The nanobody covered a patch of an EthD domain-containing protein where a helical stretch runs alongside several strands. Its CDR1 and CDR2 loops lay mostly against the helical part, while CDR3 reached a cluster of hydrophobic side chains and the charged residues around it. All structures and outcomes described here were computed by a prediction model rather than measured, and real binding may differ.

Target sequence: MSITLTFLYPNDADATHDLEYYKNFHMPLMQKHWAKYGLKRWTVSELLPNTDGSPVPYVFYGVIELESAEQLQAAFADAAGDEMANDVKNYTSVKPAVLVGKIVRDVQL

Starting nanobody: QLQLVESGGGLVQAGGSMRLSCAASRNILADEIGWHRQAPGKQRELVAMILVEAPEYADSVKGRFTISRDNTKNTVYLQMNSLKVEDTAVYYCAAKLFIDRETYWGQGTQVTVSS

Predicted structure:
Amino acid sequence: MSITLTFLYPNDADATHDLEYYKNFHMPLMQKHWAKYGLKRWTVSELLPNTDGSPVPYVFYGVIELESAEQLQAAFADAAGDEMANDVKNYTSVKPAVLVGKIVRDVQL
Amino acid sequence: QLQLVESGGGLVQAGGSMRLSCAASRNILADEIGWHRQAPGKQRELVAMILVEAPEYADSVKGRFTISRDNTKNTVYLQMNSLKVEDTAVYYCAAKLFIDRETYWGQGTQVTVSS
């Protein structure tokens, strides 16, 4: 059963974020290390402004899809994870919220 | 800030069973969480860890111990069956956070297996 990881970067008042680095360097670094662990796809989304003028709760988010929880466990055990964790400071000053999902329906159009 | 509280330890006869619990102060589903143990005079060693639904076990406990979680309670369990005297140790709940890969430890709970 496929697993999704979603990384949401908070829109905190004093936070700094670098979306260009995240989408062009950090996520490709993740792909380099995790391609062998059933990486199916990834996306990066920037949140558009709220139409009611309220602040968006996150500035951008990444979604990573892996084939299984077992492959996620193997990827997490890989020491390359230290390099990816150490790279986080290069594009954000705050820790993302991390959401884990199971794909319960998958429709190819 | 992440807090881990172990419970369920105590005295048990060899061949018996015991279940340990670890309550986390927040959702830890995205993190690797489980158990290490330290017997007197020995180094702390991995017992079992789980990430999402994928468990990992030390060879010495495979087939006897089962790690599981209750997603609704932020709680991880270690079911210990067919206990041996050499399983006597302080058992520590441990979590390795996904984002920074730092390890956080509970205070430990004593498990004593008598012959």
């Amino acid at each position: 059963m496929s697993i999704t990881l979603t990384f949401l970067y908070p829109n905190d008042a004093d936070a700094t974020h670098d979306l260009e680095y995240y989408k062009n360097f950090h996520m490709p670094l993740m792909q380099k290390h995790w391609a062998k662990y059933g990486l199916k796809r990834w996306t990066v989304s920037e949140l558009l402004p709220n139409t009611d003028g309220s602040p968006v709760p996150y500035v951008f988010y990444g979604v990573i899809e892996l084939e299984s929880a077992e492959q996620l466990q193997a990827a997490f055990a890989d020491a390359a994870g230290d390099e990816m964790a150490n790279d986080v400071k290069n594009y954000t000053s705050v820790k993302p919220a991390v959401l884990v999902g199971k794909i319960v329906r998958d429709v190819q159009l | 800030q992440l807090q881990l509280v172990e419970s369920g330890g105590g005295l048990v006869q060899a061949g018996g069973s015991m279940r340990l619990s670890c309550a986390a102060s927040r959702n830890i589903l995205a993190d690797e969480i489980g158990w290490h143990r330290q017997a007197p005079g020995k180094q702390r060693e991995l017992v079992a860890m789980i990430l999402v639904e994928a468990p990992e076990y030390a060879d010495s406990v495979k087939g006897r111990f089962t790690i599981s979680r209750d997603n609704t309670k932020n709680t991880v369990y270690l079911q210990m069956n067919s206990l041996k005297v050499e399983d006597t140790a302080v058992y520590y709940c441990a979590a390795k956070l996904f984002i920074d890969r730092e390890t956080y430890w509970g205070q430990g709970t004593q498990v004593t297996v008598s012959s």

Residues are numbered sequentially along each chain, not by an antibody scheme. Each design made one change to the current lead, which at first was the starting nanobody.

The first design carried E56D in CDR2, where Glu56 formed a hydrogen bond with target Gln73. Predicted binding stayed about the same, and the change was not kept. The shorter aspartate only grazed Gln73, suggesting that this hydrogen bond contributed little.

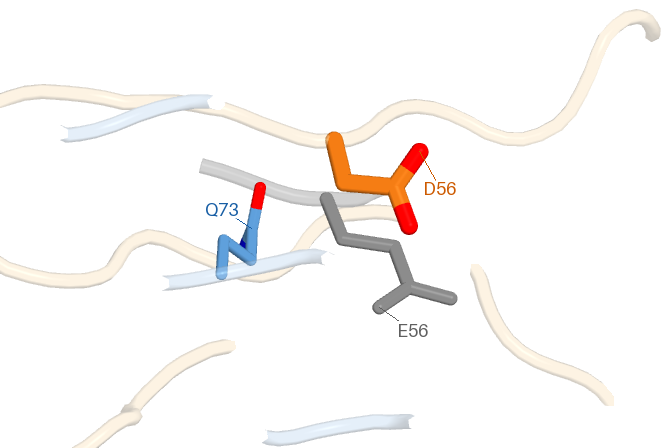
E56D beside target Gln73, with the old side chain in gray, the new one in orange and the target in blue. These views use one predicted model apiece and draw its polar contacts as dashes; the discussion ignores those that don't recur across predictions.

In CDR3, I99V took a methyl group from Ile99, which rested against target Lys95 and Pro96. The design performed on a par with the current lead in silico and did not replace it. Valine reached both of the same residues, so the extra carbon seemed dispensable.

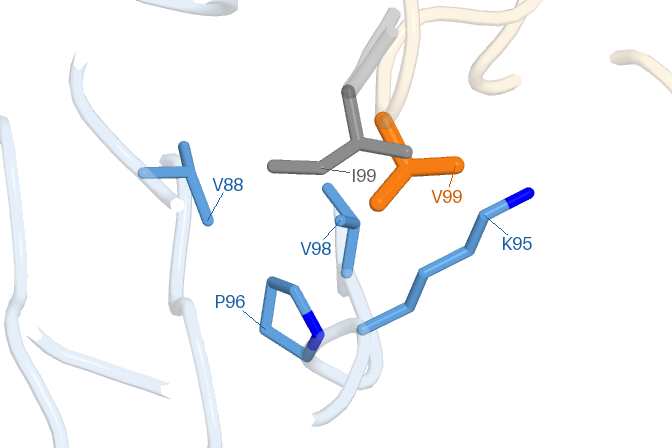
I99V with target Val88, Lys95, Pro96 and Val98.

R101N replaced a CDR3 arginine that hydrogen-bonded to the target backbone at Phe76 and Asp78, lay against Gly81, Asp82 and Ala85, and formed a salt bridge with Asp82. Predicted affinity fell, and Arg101 stayed. The variant could not be placed reliably on the target. Asparagine, being short and neutral, probably could supply neither the reach nor the charge of arginine.

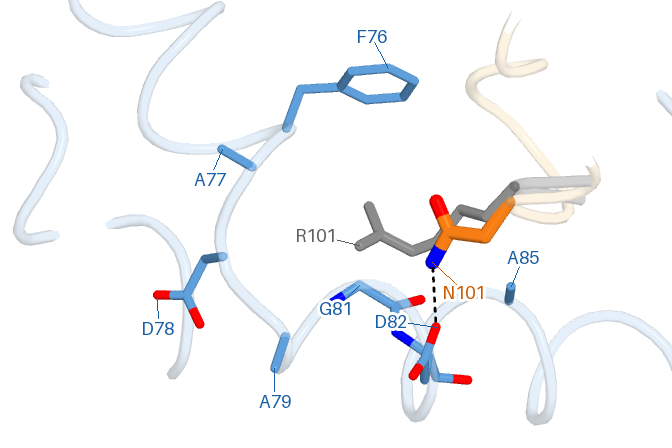
R101N with target Phe76, Asp78, Gly81, Asp82 and Ala85.

Glu32 in CDR1 hydrogen-bonded to target Gln73 and leaned on target Phe76. Exchanging it through E32H made no appreciable difference to predicted binding. Histidine still met Phe76, but the hydrogen bonds to Gln73 from binder positions 32 and 56 disappeared. A new backbone hydrogen bond between binder Ala54 and Gln73 may have compensated.

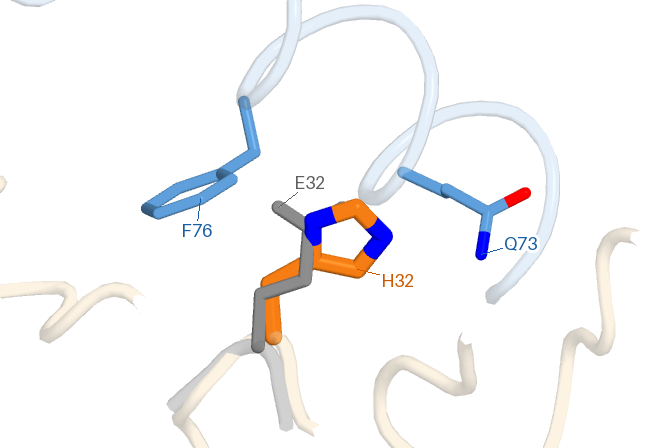
E32H with target Gln73 and Phe76.

I99F put an aromatic ring where Ile99 touched target Lys95 and Pro96. Predicted affinity held roughly level, leaving the current lead in place. The ring kept those partners and added target Phe7 and Val88, while binder Glu56 lost its hydrogen bond to target Gln73. There appeared to be room for a larger side chain, but no net reward for filling it.

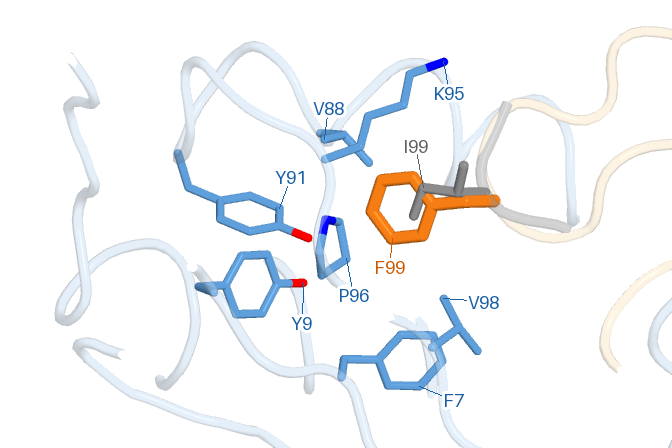
I99F among target Phe7, Tyr9, Val88, Lys95 and Pro96.

E32D shortened the CDR1 glutamate that contacted target Gln73 and Phe76, preserving its charge. The change was expected neither to help nor to hurt, and it was set aside. Like histidine, aspartate touched only Phe76, and Gln73 gained a backbone hydrogen bond with binder Ala54 while losing its bond to binder Glu56. The exact pattern of bonds around Gln73 seemed to matter little.

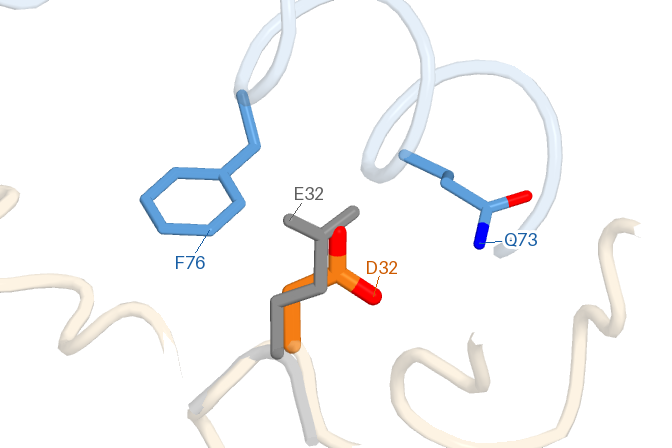
E32D with target Gln73 and Phe76.

F98Y added a hydroxyl to Phe98 in CDR3, whose ring sat among target Leu5, Phe7, Trp34 and Phe76. This design underperformed the current lead in silico and was dropped. No dependable bound arrangement emerged, but a hydroxyl would plausibly crowd this hydrophobic pocket and be costly to bury there.

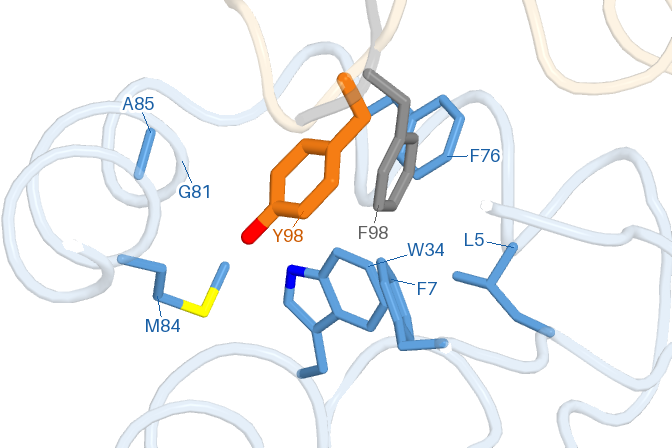
F98Y among target Leu5, Phe7, Trp34 and Phe76.

F98L swapped the same ring, with its contacts to target Leu5, Phe7, Trp34 and Phe76, for a branched aliphatic side chain. Predicted binding was stronger, and the design became the current lead. Leucine touched only Leu5 and Phe76. Elsewhere, binder Arg101 settled against Phe76, and target Gln73 traded its hydrogen bond with binder Glu56 for a backbone one with Ala54. Together with the tyrosine result, this suggested that a smaller nonpolar residue let CDR3 seat more comfortably.

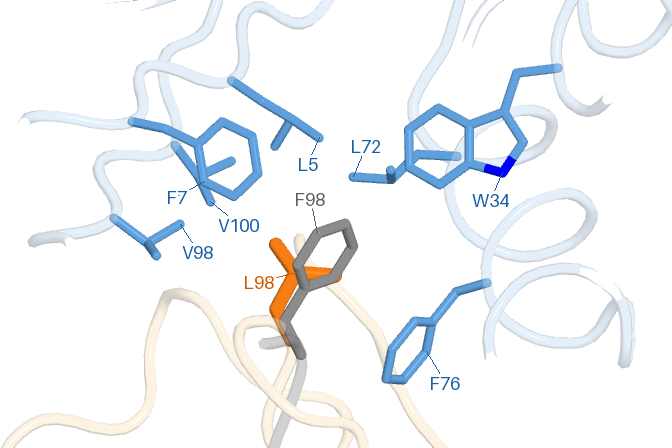
F98L among target Leu5, Phe7, Trp34, Leu72 and Phe76.

With Leu98 in place, E56Y altered a CDR2 glutamate that now only brushed target Gln73. Predicted affinity hardly moved, so Glu56 remained. Tyrosine made equally faint contact with Gln73, consistent with a position at the margin of the interface.

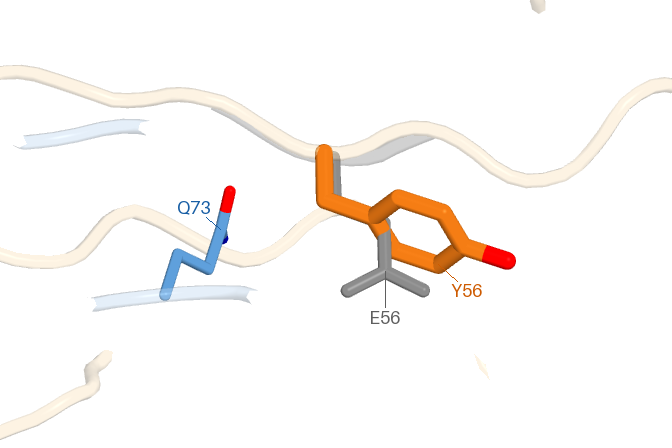
E56Y beside target Gln73.

Leu51 in CDR2 nestled against Leu72, Gln73 and Phe76 on the target helix. Enlarging it with L51F was predicted to destabilize the complex, and the leucine was retained. Phenylalanine met the same residues, but binder Ala54 lost its contacts with target Ala69 and Glu70 and its backbone hydrogen bond with Gln73. The ring may have propped the neighboring part of the loop away from the helix.

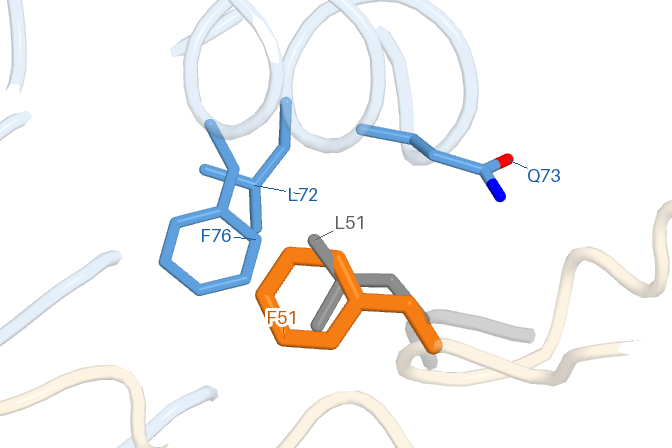
L51F with target Leu72, Gln73 and Phe76.

I99F was then tried alongside Leu98, a setting in which Ile99 touched target Lys95, Pro96 and Val98. The design roughly matched the current lead in silico and was not adopted. The ring contacted target Phe7, Tyr9, Val88 and Pro96, and binder Ala30 picked up target Val98. These gains may simply have offset the contacts that position 99 gave up.

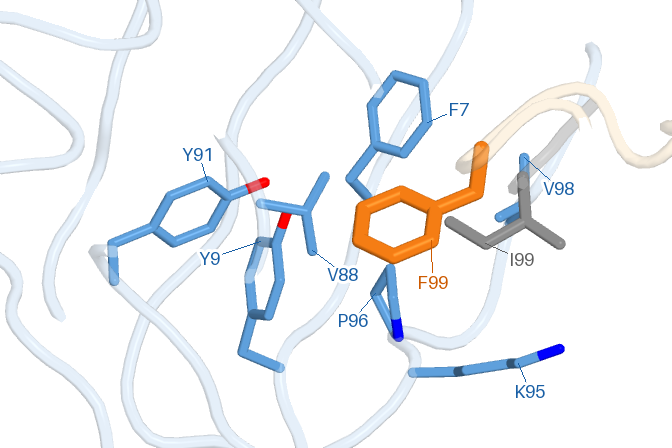
I99F with target Phe7, Tyr9, Val88, Lys95, Pro96 and Val98.

E53Y replaced the CDR2 glutamate that formed a salt bridge with target Lys102. Predicted binding was essentially unaltered, and the current lead stood. Tyrosine only skimmed target Ala69, and binder Arg101 stopped packing against target Phe76. The salt bridge was probably worth little, as is common for charge pairs exposed to water.

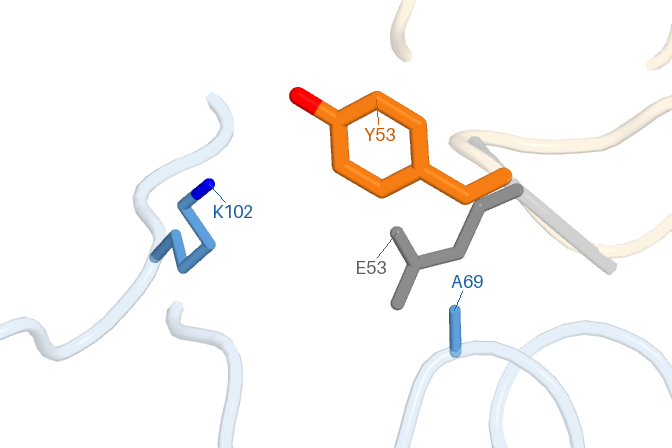
E53Y with target Ala69 and Lys102.

I99V was also repeated alongside Leu98, trimming the isoleucine that lay against target Lys95, Pro96 and Val98. Predicted affinity rose, giving a current lead that carried F98L and I99V. Valine kept Pro96 and Val98, while the adjacent binder Asp100 now packed against Lys95. Since the same change had been neutral beside Phe98, its benefit probably depended on how binder position 98 seated the loop.

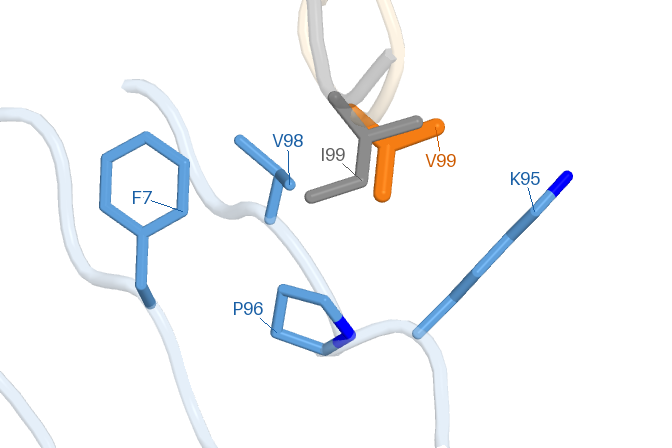
I99V with target Phe7, Lys95, Pro96 and Val98.

V52Q introduced a longer, polar side chain in CDR2, where Val52 touched target Ala69. Predicted binding was far weaker, and the change was discarded. The model found no trustworthy placement for this variant. One possible reason is that glutamine fitted poorly into a small nonpolar space beside the helix.

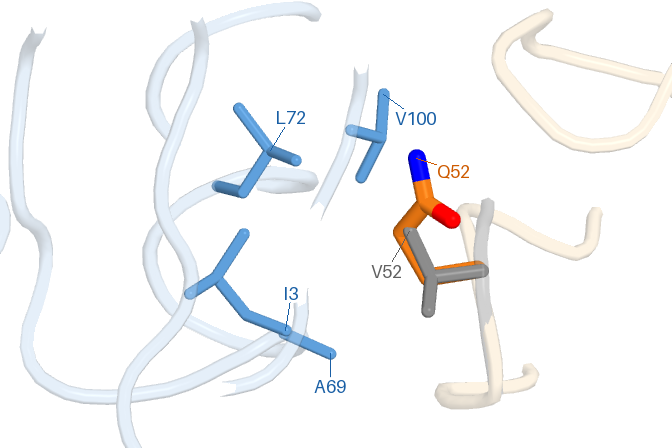
V52Q laid onto the earlier design's pose, with target Ile3, Ala69, Leu72 and Val100.

E32P placed a proline in CDR1, where Glu32 now contacted only target Phe76. The design underperformed by a wide margin in silico and was not pursued. Its bound geometry was too uncertain to interpret. Because histidine and aspartate had been tolerated here, the likely cause lay in the backbone, which proline restricts and deprives of an amide hydrogen.

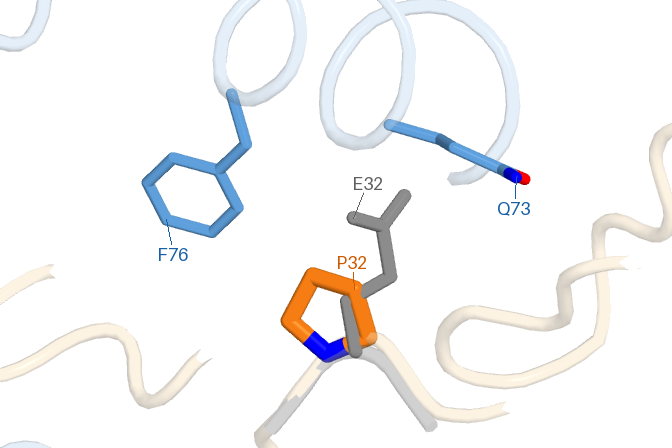
E32P with target Gln73 and Phe76.

V52P exchanged the CDR2 valine resting on target Ala69 for a cyclic residue of similar size. Predicted affinity fell steeply, so Val52 stayed. As with glutamine, no reliable complex was obtained. Proline may have distorted the loop, which would mean that this position needed both a compact nonpolar side chain and an ordinary backbone.

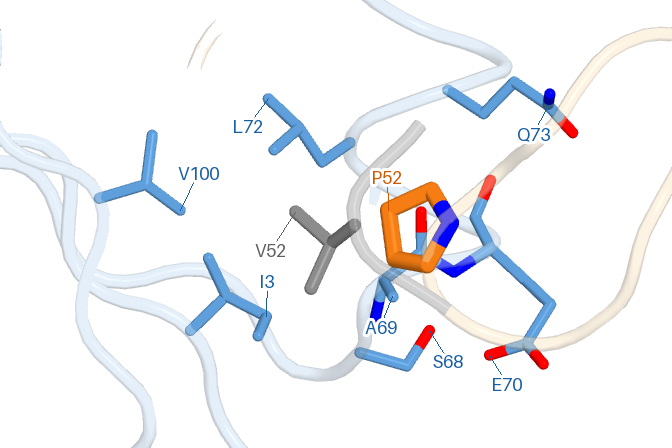
V52P laid onto the earlier design's pose, with target Ile3, Ala69, Leu72, Gln73 and Val100.

P55T replaced a CDR2 proline that made only glancing contact with target Gln73. The change was predicted to stabilize the complex, and it joined F98L and I99V in the current lead. Threonine touched Gln73 just as lightly, so the contacts did not explain the gain. Releasing the proline's hold on the backbone may have let the loop settle better.

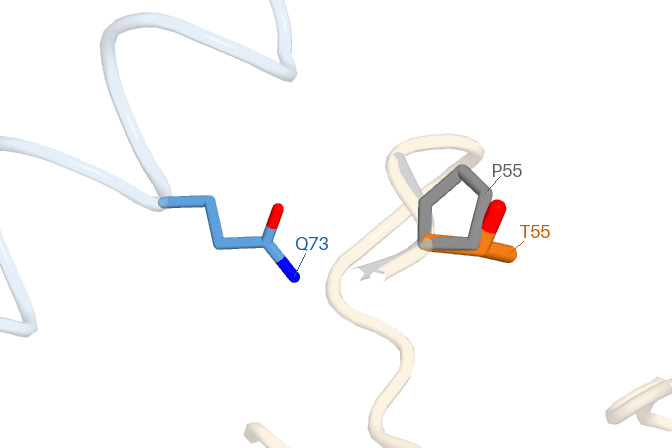
P55T beside target Gln73.

In CDR3, D100Y replaced an aspartate that both lay against target Lys95 and formed a salt bridge with it. This change was expected to hurt greatly and was not carried forward. Tyrosine contacted target Lys95 and Pro96, and binder Val99 reached target Phe7, but the salt bridge was gone, as was the packing of binder Arg101 against target Phe76. The added nonpolar contact apparently could not make up for these losses.

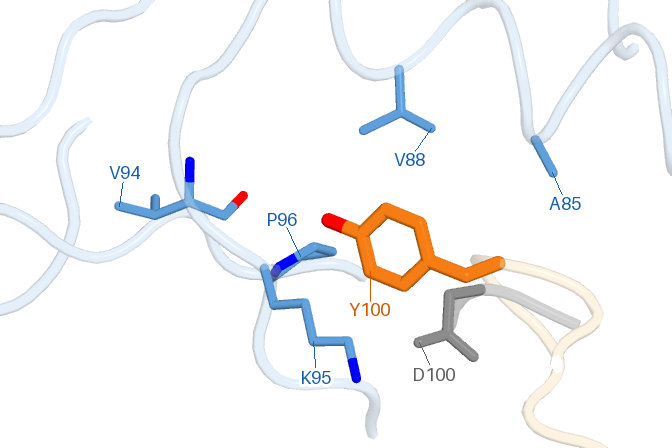
D100Y with target Ala85, Val88, Val94, Lys95 and Pro96.

The best design overall combined P55T, F98L and I99V. It far outperformed the starting nanobody in silico, although its interface was predicted with only moderate confidence.

Final nanobody: QLQLVESGGGLVQAGGSMRLSCAASRNILADEIGWHRQAPGKQRELVAMILVEATEYADSVKGRFTISRDNTKNTVYLQMNSLKVEDTAVYYCAAKLLVDRETYWGQGTQVTVSS

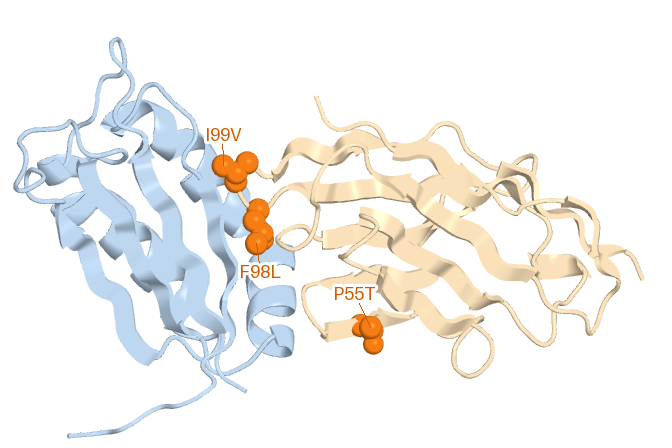
The final complex, with the target in pale blue, the binder in pale orange and the side chains changed by P55T, F98L and I99V as orange spheres.

Against this target, the predictions favored a CDR3 with modestly sized aliphatic residues followed by charged ones. Binder Leu98 and Val99 covered the nonpolar surface formed by target Phe76, Pro96 and Val98. Binder Asp100 paired with target Lys95, and Arg101 paired with target Asp82 while hydrogen-bonding to the nearby backbone. At position 98, leucine was preferred to either aromatic residue tried, and at 99 a ring added contacts without raising predicted affinity.

Along the target helix from Ala69 to Phe76, the predictions favored compact nonpolar CDR2 residues, Leu51 and Val52, with threonine preferred to proline at 55. Binder Ala54 and Lys96 also lay against this helix, but were never varied. The binder's side-chain hydrogen bonds from positions 32 and 56 and its salt bridge from 53 appeared optional. The changes to avoid, as modelled, were proline at 32 or 52, glutamine at 52, extra bulk at 51 or 98, and replacements that removed the charge at 100 or 101.